# Designing a minibinder against a Lingula unguis pentraxin

The target is a pentraxin family member from Lingula unguis.

Target sequence: MRFLTASVLLLSAGLSISDKTTILRLPSPQTTKSYVKLQAATPAMTALTACLRAKTAFTGNGSSHFLSYAVGSMDNAFLFAYNGNGVIYSLVFNAIKDTSVSKVHDGAWHHWCFSWNSRGGKWTVYKDGMPAAAGTGFQTDKTIPTNGVWIVGQDQDTVGGGFDATQAYVGDITSINVWNTDNIDVAAVANCGDNFGGNVISWYDVSKEIHEVSTYREDLCKLK

Starting binder sequence: DIEELFEEYKEDLIDLIFDGGPSDDEAYEIIIEVLYKFYEEVMEEKKKENDFGKEDLTNEQIEEIYELVNKLYKEGEEIIEKRKK

Predicted starting complex, target first:
Amino acid sequence: MRFLTASVLLLSAGLSISDKTTILRLPSPQTTKSYVKLQAATPAMTALTACLRAKTAFTGNGSSHFLSYAVGSMDNAFLFAYNGNGVIYSLVFNAIKDTSVSKVHDGAWHHWCFSWNSRGGKWTVYKDGMPAAAGTGFQTDKTIPTNGVWIVGQDQDTVGGGFDATQAYVGDITSINVWNTDNIDVAAVANCGDNFGGNVISWYDVSKEIHEVSTYREDLCKLK
Amino acid sequence: DIEELFEEYKEDLIDLIFDGGPSDDEAYEIIIEVLYKFYEEVMEEKKKENDFGKEDLTNEQIEEIYELVNKLYKEGEEIIEKRKK
């Protein structure tokens, strides 16, 4: 018995420790005051995968933004959002990819990923660990610039600001992870039993500057 | 047999998209539609493997299905890349 020491016995008593993660609750009504700034050193990216878990029933008239990334002279370097019809869209390098993936605001928890590679412009949207839409030729040979600002819950019309309340996300969101590659095992990342962190943003590790957003902790496997 | 089912759907993808008839975007739409049909059929086959009266899938079975679906997606991506030659 190689690990049955007093320390191992204390760990056994502590096996009730939670897999709980921090969940952000962005309020209704929509407001520019509620957002979270993520402190992540971001390299220039010729590919990315952005994943998150979200629960919303909000059906506002405009787009609602999970995550935005703005850089210097480019306020729309990357967006992950849904439109007023509840359809996922993303923006890369000032161009929108409107997907066919709908019913984002069905009031249930979903795991969403968007992947993109500038080589060939290949993109995929994943819903709950499975591919839901894909295509090519989207923003081929573009580079998402380094050293931008990541904001949860708002679109940025200026770097780190310029929010518009009609574009604010209302609902719960967590598990925001970003990789600088499109070669990610999304089924594994979507599994609630595994807590994979991105190499650009790891939700567990990233420093969060919280502005008028409520937080709570919950077991990932309860967010089904 | 799940392995036979996988190979059947892989051949369906080849038949539908390899010949270069559909555009790349149309081919991805076909791949997604085939994946959902495969998913549903594998779900039913996995249920048949369970004891009579136990139709619910275990978490392990569900994870196996997701792995197979994403494996088939990778096969579809490879077909699109190969047909460009």

All structures and outcomes described here come from model predictions, not from experiments.

## Helices 2 and 3 along the target's strands

Step 1 changes the binder's D to Y at position 25, Y to F at 28 and Y to Q at 39, which is predicted to be very detrimental to binding. In the parent sequence, the best design so far, D25 hydrogen-bonds to the backbone of target T136, Y28 lies against target K122 and A134 to T136, and Y39 meets target M130. The variant has no reliable pose, so its contacts are unknown.

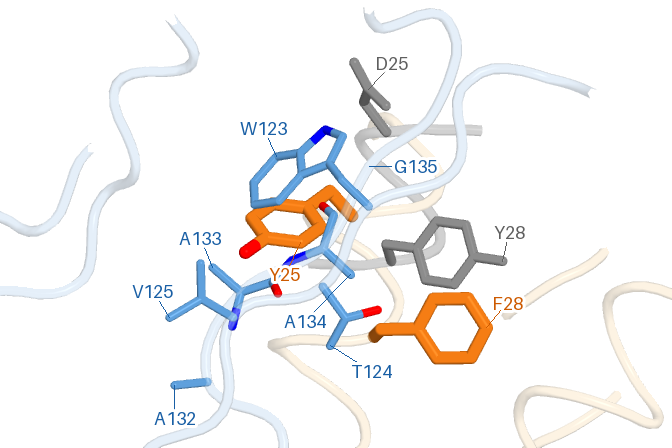
Y28F and D25Y overlaid on the parent's pose near target A132 to G135, with old side chains gray, new ones orange and target residues blue. Throughout, dashed lines are the polar contacts of just the one model drawn; the discussion ignores those that don't recur across predictions.

Step 2 makes D to W at position 24, Y to F at 73 and E to Y at 77. The predicted consequence is a large loss, with no dependable placement. D24 had touched target T136. F73 lacks the hydroxyl for hydrogen bonding to target T124, and Y77 lacks the charge for a salt bridge with target K122.

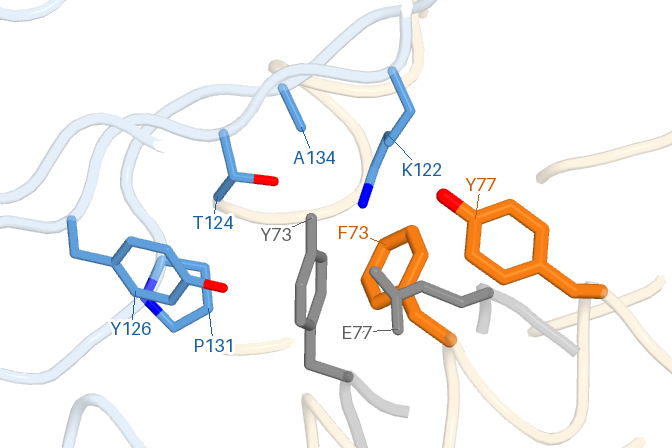
Y73F and E77Y overlaid on the parent's pose near target K122 and T124.

Step 3, I to V at position 32, V to F at 69 and N to F at 70, brings a probable severe impairment in the model. Docking becomes uncertain. Valine offers less surface to target P131 to A133, while the rings may crowd the places where V69 met target M130 and N70 bonded to the backbone of target G129.

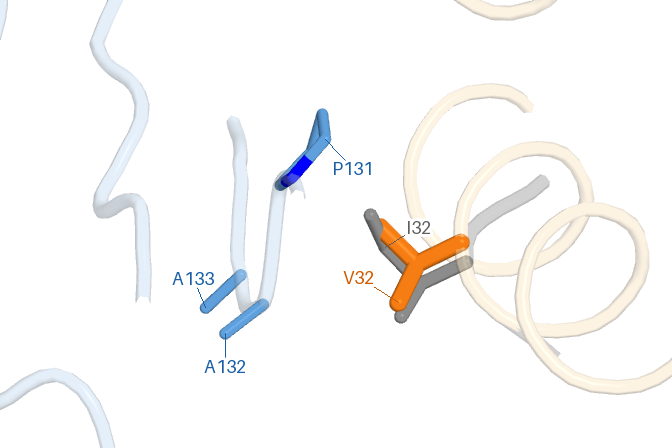
I32V beside target P131, A132 and A133.

In step 4, D to P at position 24, D to E at 25 and K to E at 74 are predicted to harm binding greatly. No convincing pose emerges. Proline and the longer glutamate may disturb the contacts with target T136, whereas K74 only grazed target N183.

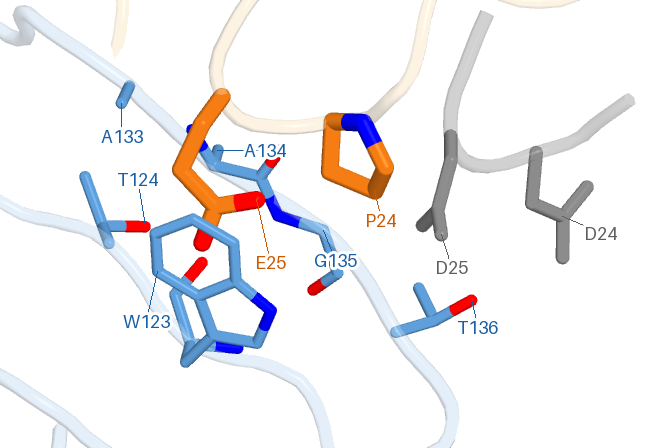
D25E and D24P overlaid on the parent's pose near target A134 to T136.

Step 5 tries D to L at position 25, Y to W at 28 and Y to Q at 73, for a large predicted loss. The pose is unresolved. Leucine cannot keep the hydrogen bond to target T136, tryptophan needs more room, and glutamine gives up the ring against target T124 and P131.

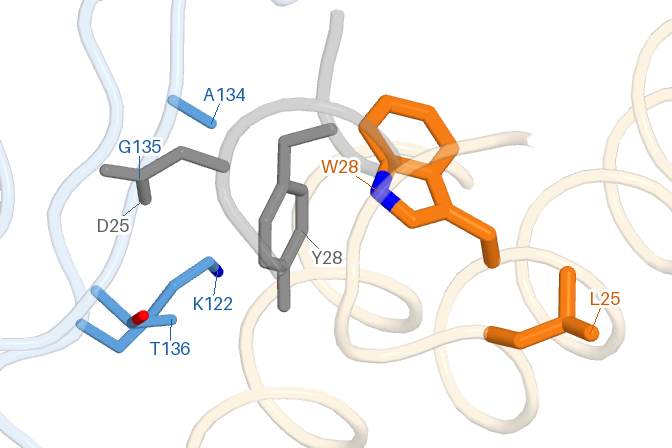
Y28W and D25L overlaid on the parent's pose near target K122 and A134 to T136.

## Around target M130 and the neighbouring loops

Step 6, L to W at position 35, Y to F at 36 and E to D at 63, is expected to impair binding severely. These positions contacted target P131, M130 and N191, respectively. With no trustworthy pose, we cannot separate added bulk, a missing hydroxyl and shortened reach.

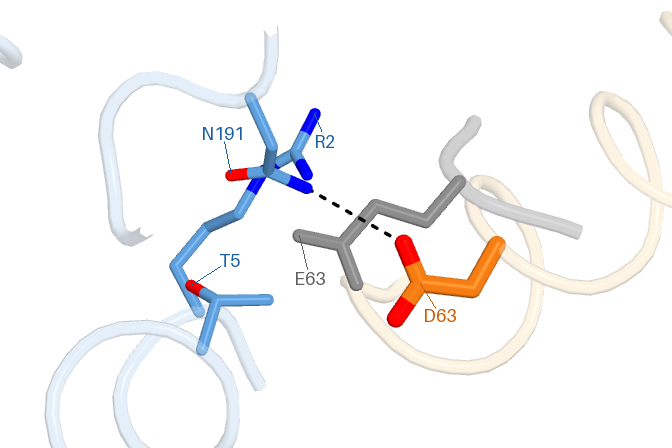
E63D with target N191, R2 and T5.

Step 7 introduces L to R at position 35, Y to L at 39 and K to N at 74, predicted to be highly detrimental. The binder finds no settled position. Arginine may suit the nonpolar ring of target P131 poorly, and leucine offers target M130 no aromatic face.

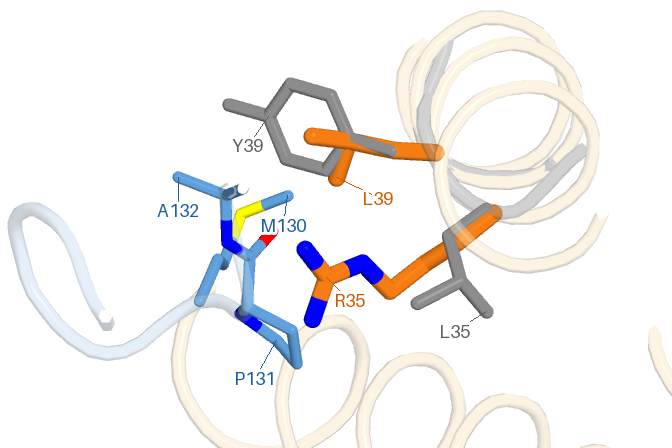
L35R and Y39L overlaid on the parent's pose near target M130 to A132.

Step 8 makes Y to H at position 36, Y to Q at 66 and N to I at 70. The predicted consequence is a large gain, and this becomes the parent sequence. H36 and Q66 still touch target M130, as the tyrosines did, but add hydrogen bonds to the backbone of target P131 and D128, respectively. Q66 also meets target G129. I70 trades a backbone bond with target G129 for packing against target Y126, P131 and A187.

Elsewhere, D25 loses its bond to target T136, and E63 settles against target A187 and A188, close to the like charge of target D185. Satisfying backbone groups while covering a nonpolar patch plausibly explains the gain, though no substitution is tested alone.

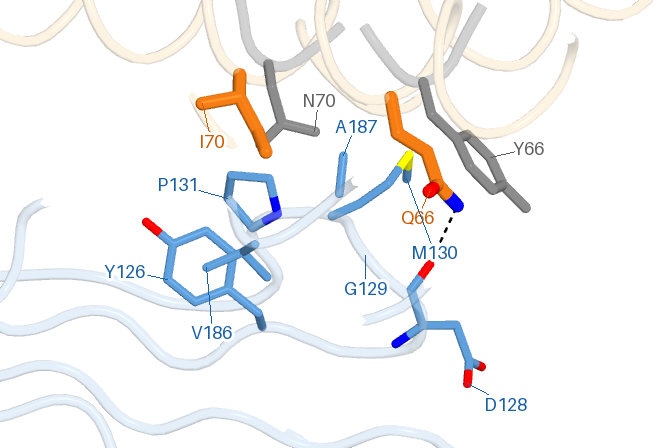
N70I and Y66Q among target Y126, D128 to P131 and A187.

Step 9, Y to F at position 28, E to D at 60 and I to V at 70, gives a probable large impairment in the model. F28 keeps the tyrosine's contacts, and position 60 only brushes target N191 either way. V70, however, loses target Y126 and A187 and hardly reaches target P131, suggesting that valine is too short.

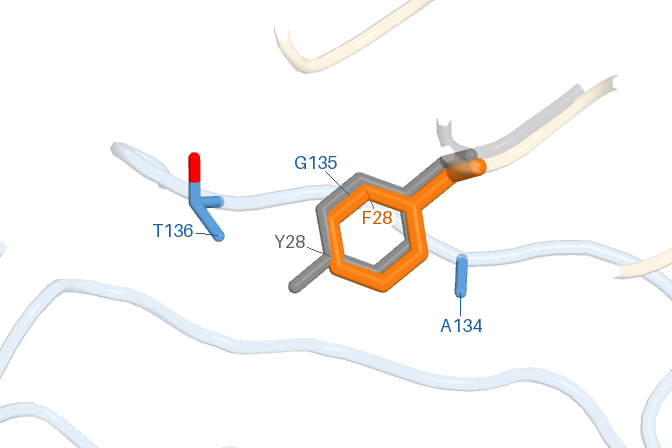
Y28F beside target A134, G135 and T136.

In step 10, I to M at position 32, Y to A at 39 and E to V at 63 are predicted to be detrimental. M32 preserves the packing on target P131 to A133, while V63 touches target N191 without the former hydrogen bond. A39 scarcely reaches target M130, and the unchanged H36 loses its hold on target M130 and P131. Perhaps the Y39 ring helps position it.

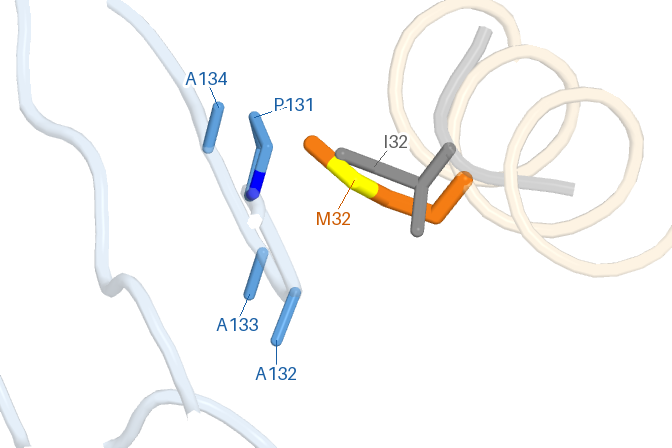
I32M beside target P131 to A134.

Step 11 combines Y to L at position 28, Y to Q at 73 and E to Q at 77, for a large predicted loss. No credible pose remains. Both rings that lay against target A134 are gone, along with the charge that paired with target K122.

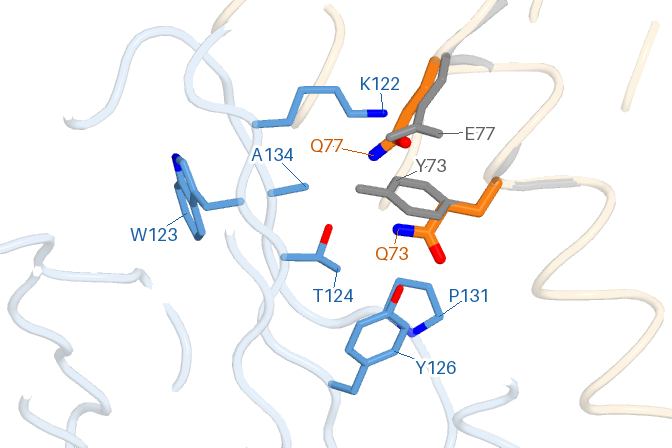
Y73Q and E77Q overlaid on the parent's pose near target K122, T124 and P131.

Step 12, L to E at position 35, Y to E at 39 and Q to I at 66, is expected to impair binding badly. Placement is uncertain. Glutamates are probably costly to bury against nonpolar target P131 and M130, and isoleucine cannot hydrogen-bond to the backbone of target D128.

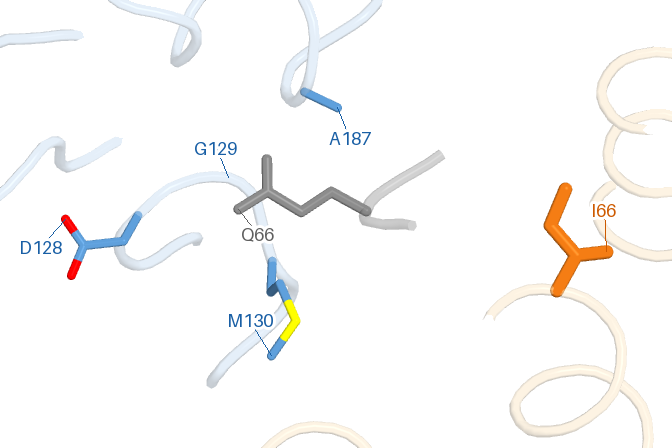
Q66I overlaid on the parent's pose near target D128 to M130.

## Helix 3 near target D185

Step 13 makes E to V at position 63, E to R at 67 and E to M at 81, which is predicted to benefit binding. This becomes the parent sequence. E63 sat near target D185 and D194, and E67 near target D185, placing like charges together. Now neutral V63 rests on target A187 and N191, giving up a hydrogen bond, and R67 forms a salt bridge with target D185.

Position 81 has no lasting target contact before or after. Better charge matching is the likely explanation, although V63 also appeared in step 10 and does not guarantee a gain.

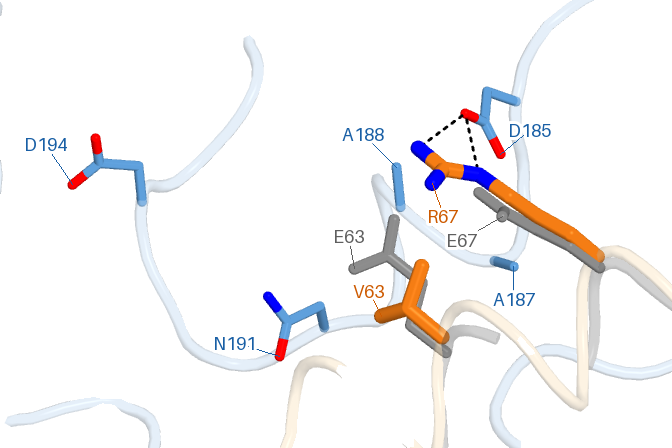
E63V and E67R near target D185, A187, N191 and D194.

## Position 39 and the surrounding interface

Step 14 tries Y to T at position 28, I to L at 32 and Y to V at 39. The predicted consequence is a large loss. T28 retains target A134 but no longer covers target G135 and T136. L32 and V39 keep their predecessors' partners, yet H36 again loses its contacts and V63 leaves target A187. Merely touching target M130 from position 39 seems insufficient.

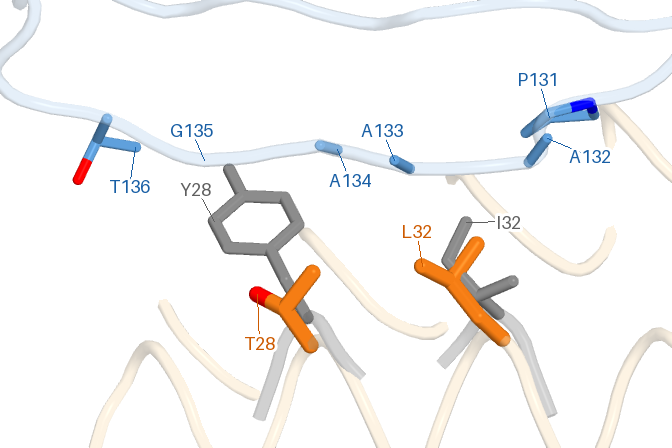
I32L and Y28T along target P131 to T136.

Step 15, Y to L at position 39, R to Q at 67 and E to D at 77, brings a probable major impairment in the model. L39 still meets target M130, but H36 lets go once more. Q67 reduces the salt bridge with target D185 to a hydrogen bond. D77 forms a salt bridge with target K122, which E77 now only grazes in the parent, and Y28 and Y73 also gain contact with that lysine. These additions apparently cannot compensate.

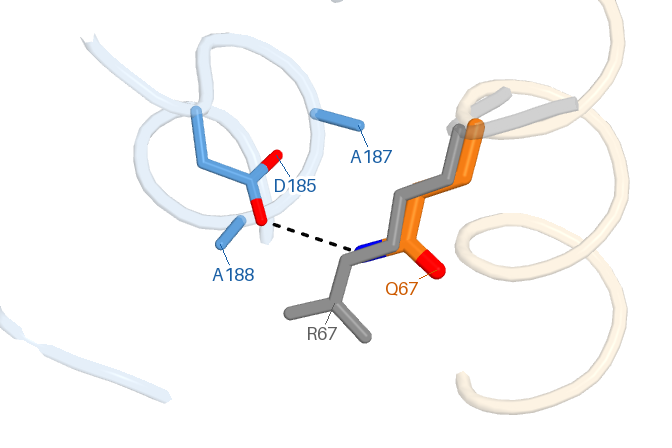
R67Q near target D185, A187 and A188.

In step 16, Y to D at position 39, Q to R at 66 and Y to V at 73 are predicted to be very detrimental. The pose is unreliable. Charges now replace neutral residues beside target M130, and valine cannot reproduce the hydrogen bond to target T124.

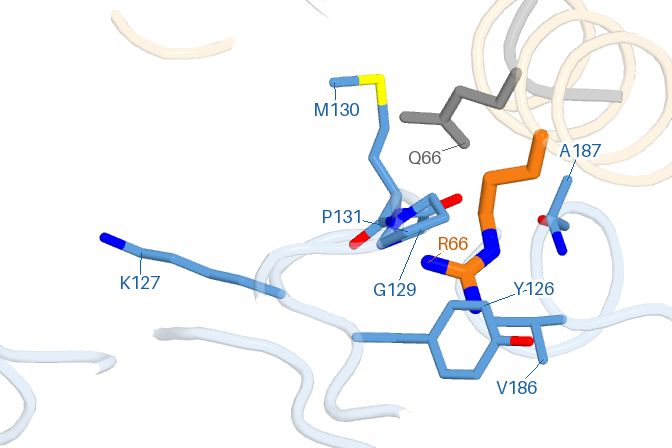
Q66R overlaid on the parent's pose near target G129 to P131.

Step 17 makes I to Y at position 32, Y to Q at 39 and I to M at 70, for a large predicted loss. No clear pose results. Tyrosine may be too bulky against target P131 to A133, glutamine removes a ring from target M130, and flexible methionine may fit target Y126 less snugly.

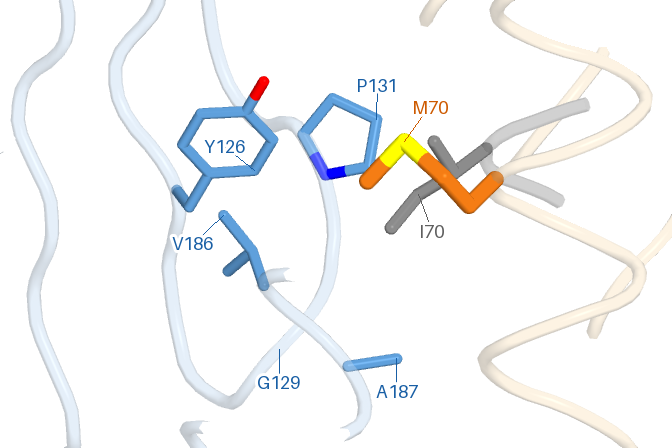
I70M near target Y126, P131 and A187.

Step 18, Y to H at position 39, I to R at 70 and Y to A at 73, is expected to impair binding severely. The complex is poorly defined. Histidine offers target M130 a smaller ring, arginine brings charge to the patch at target Y126 and P131, and alanine removes most of the side chain that met target T124.

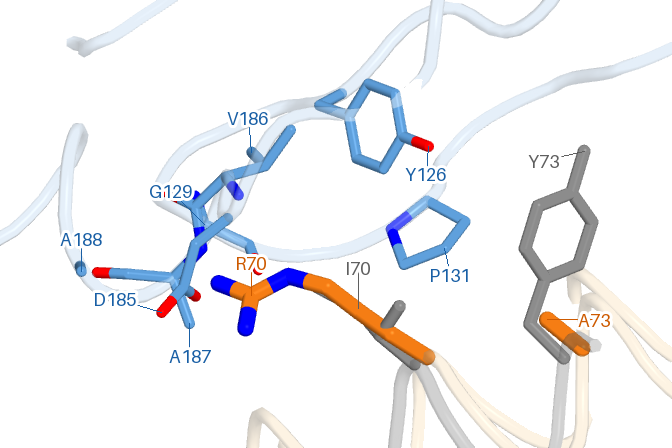
Y73A and I70R overlaid on the parent's pose near target Y126 and P131.

## What the target wants from a binder

The best design comes from step 13 and carries the substitutions of step 8 as well. It is predicted to bind far better than the starting sequence, with a confidently modelled interface.

Final binder sequence: DIEELFEEYKEDLIDLIFDGGPSDDEAYEIIIEVLHKFYEEVMEEKKKENDFGKEDLTNEQIVEIQRLVIKLYKEGEEIIMKRKK

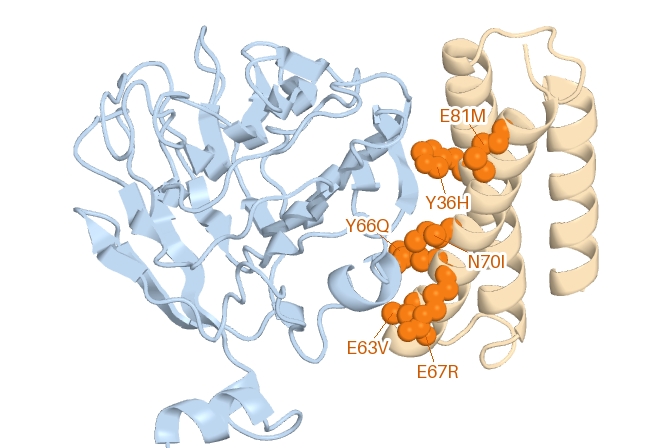
The final complex, with the target pale blue, the binder pale orange and side chains that differ from the start as orange spheres.

The predictions favor nonpolar cover over target Y126, M130 and P131 to A133, supplied by binder I32, L35, Y39, V69 and I70. They favor tyrosines at 28, along target A134 to T136, and at 73, where the hydroxyl can bond to target T124. At 36 and 66, they favor neutral hydrogen-bond donors, histidine and glutamine, that reach the target's backbone. Near acidic target D185, they favor neutral V63 and positive R67.

The predictions argue against acids facing target D185, charges against target M130 and P131, a shorter side chain at 70, and replacing Y28, Y39 or Y73. Because substitutions always come in groups, each of these preferences remains an inference.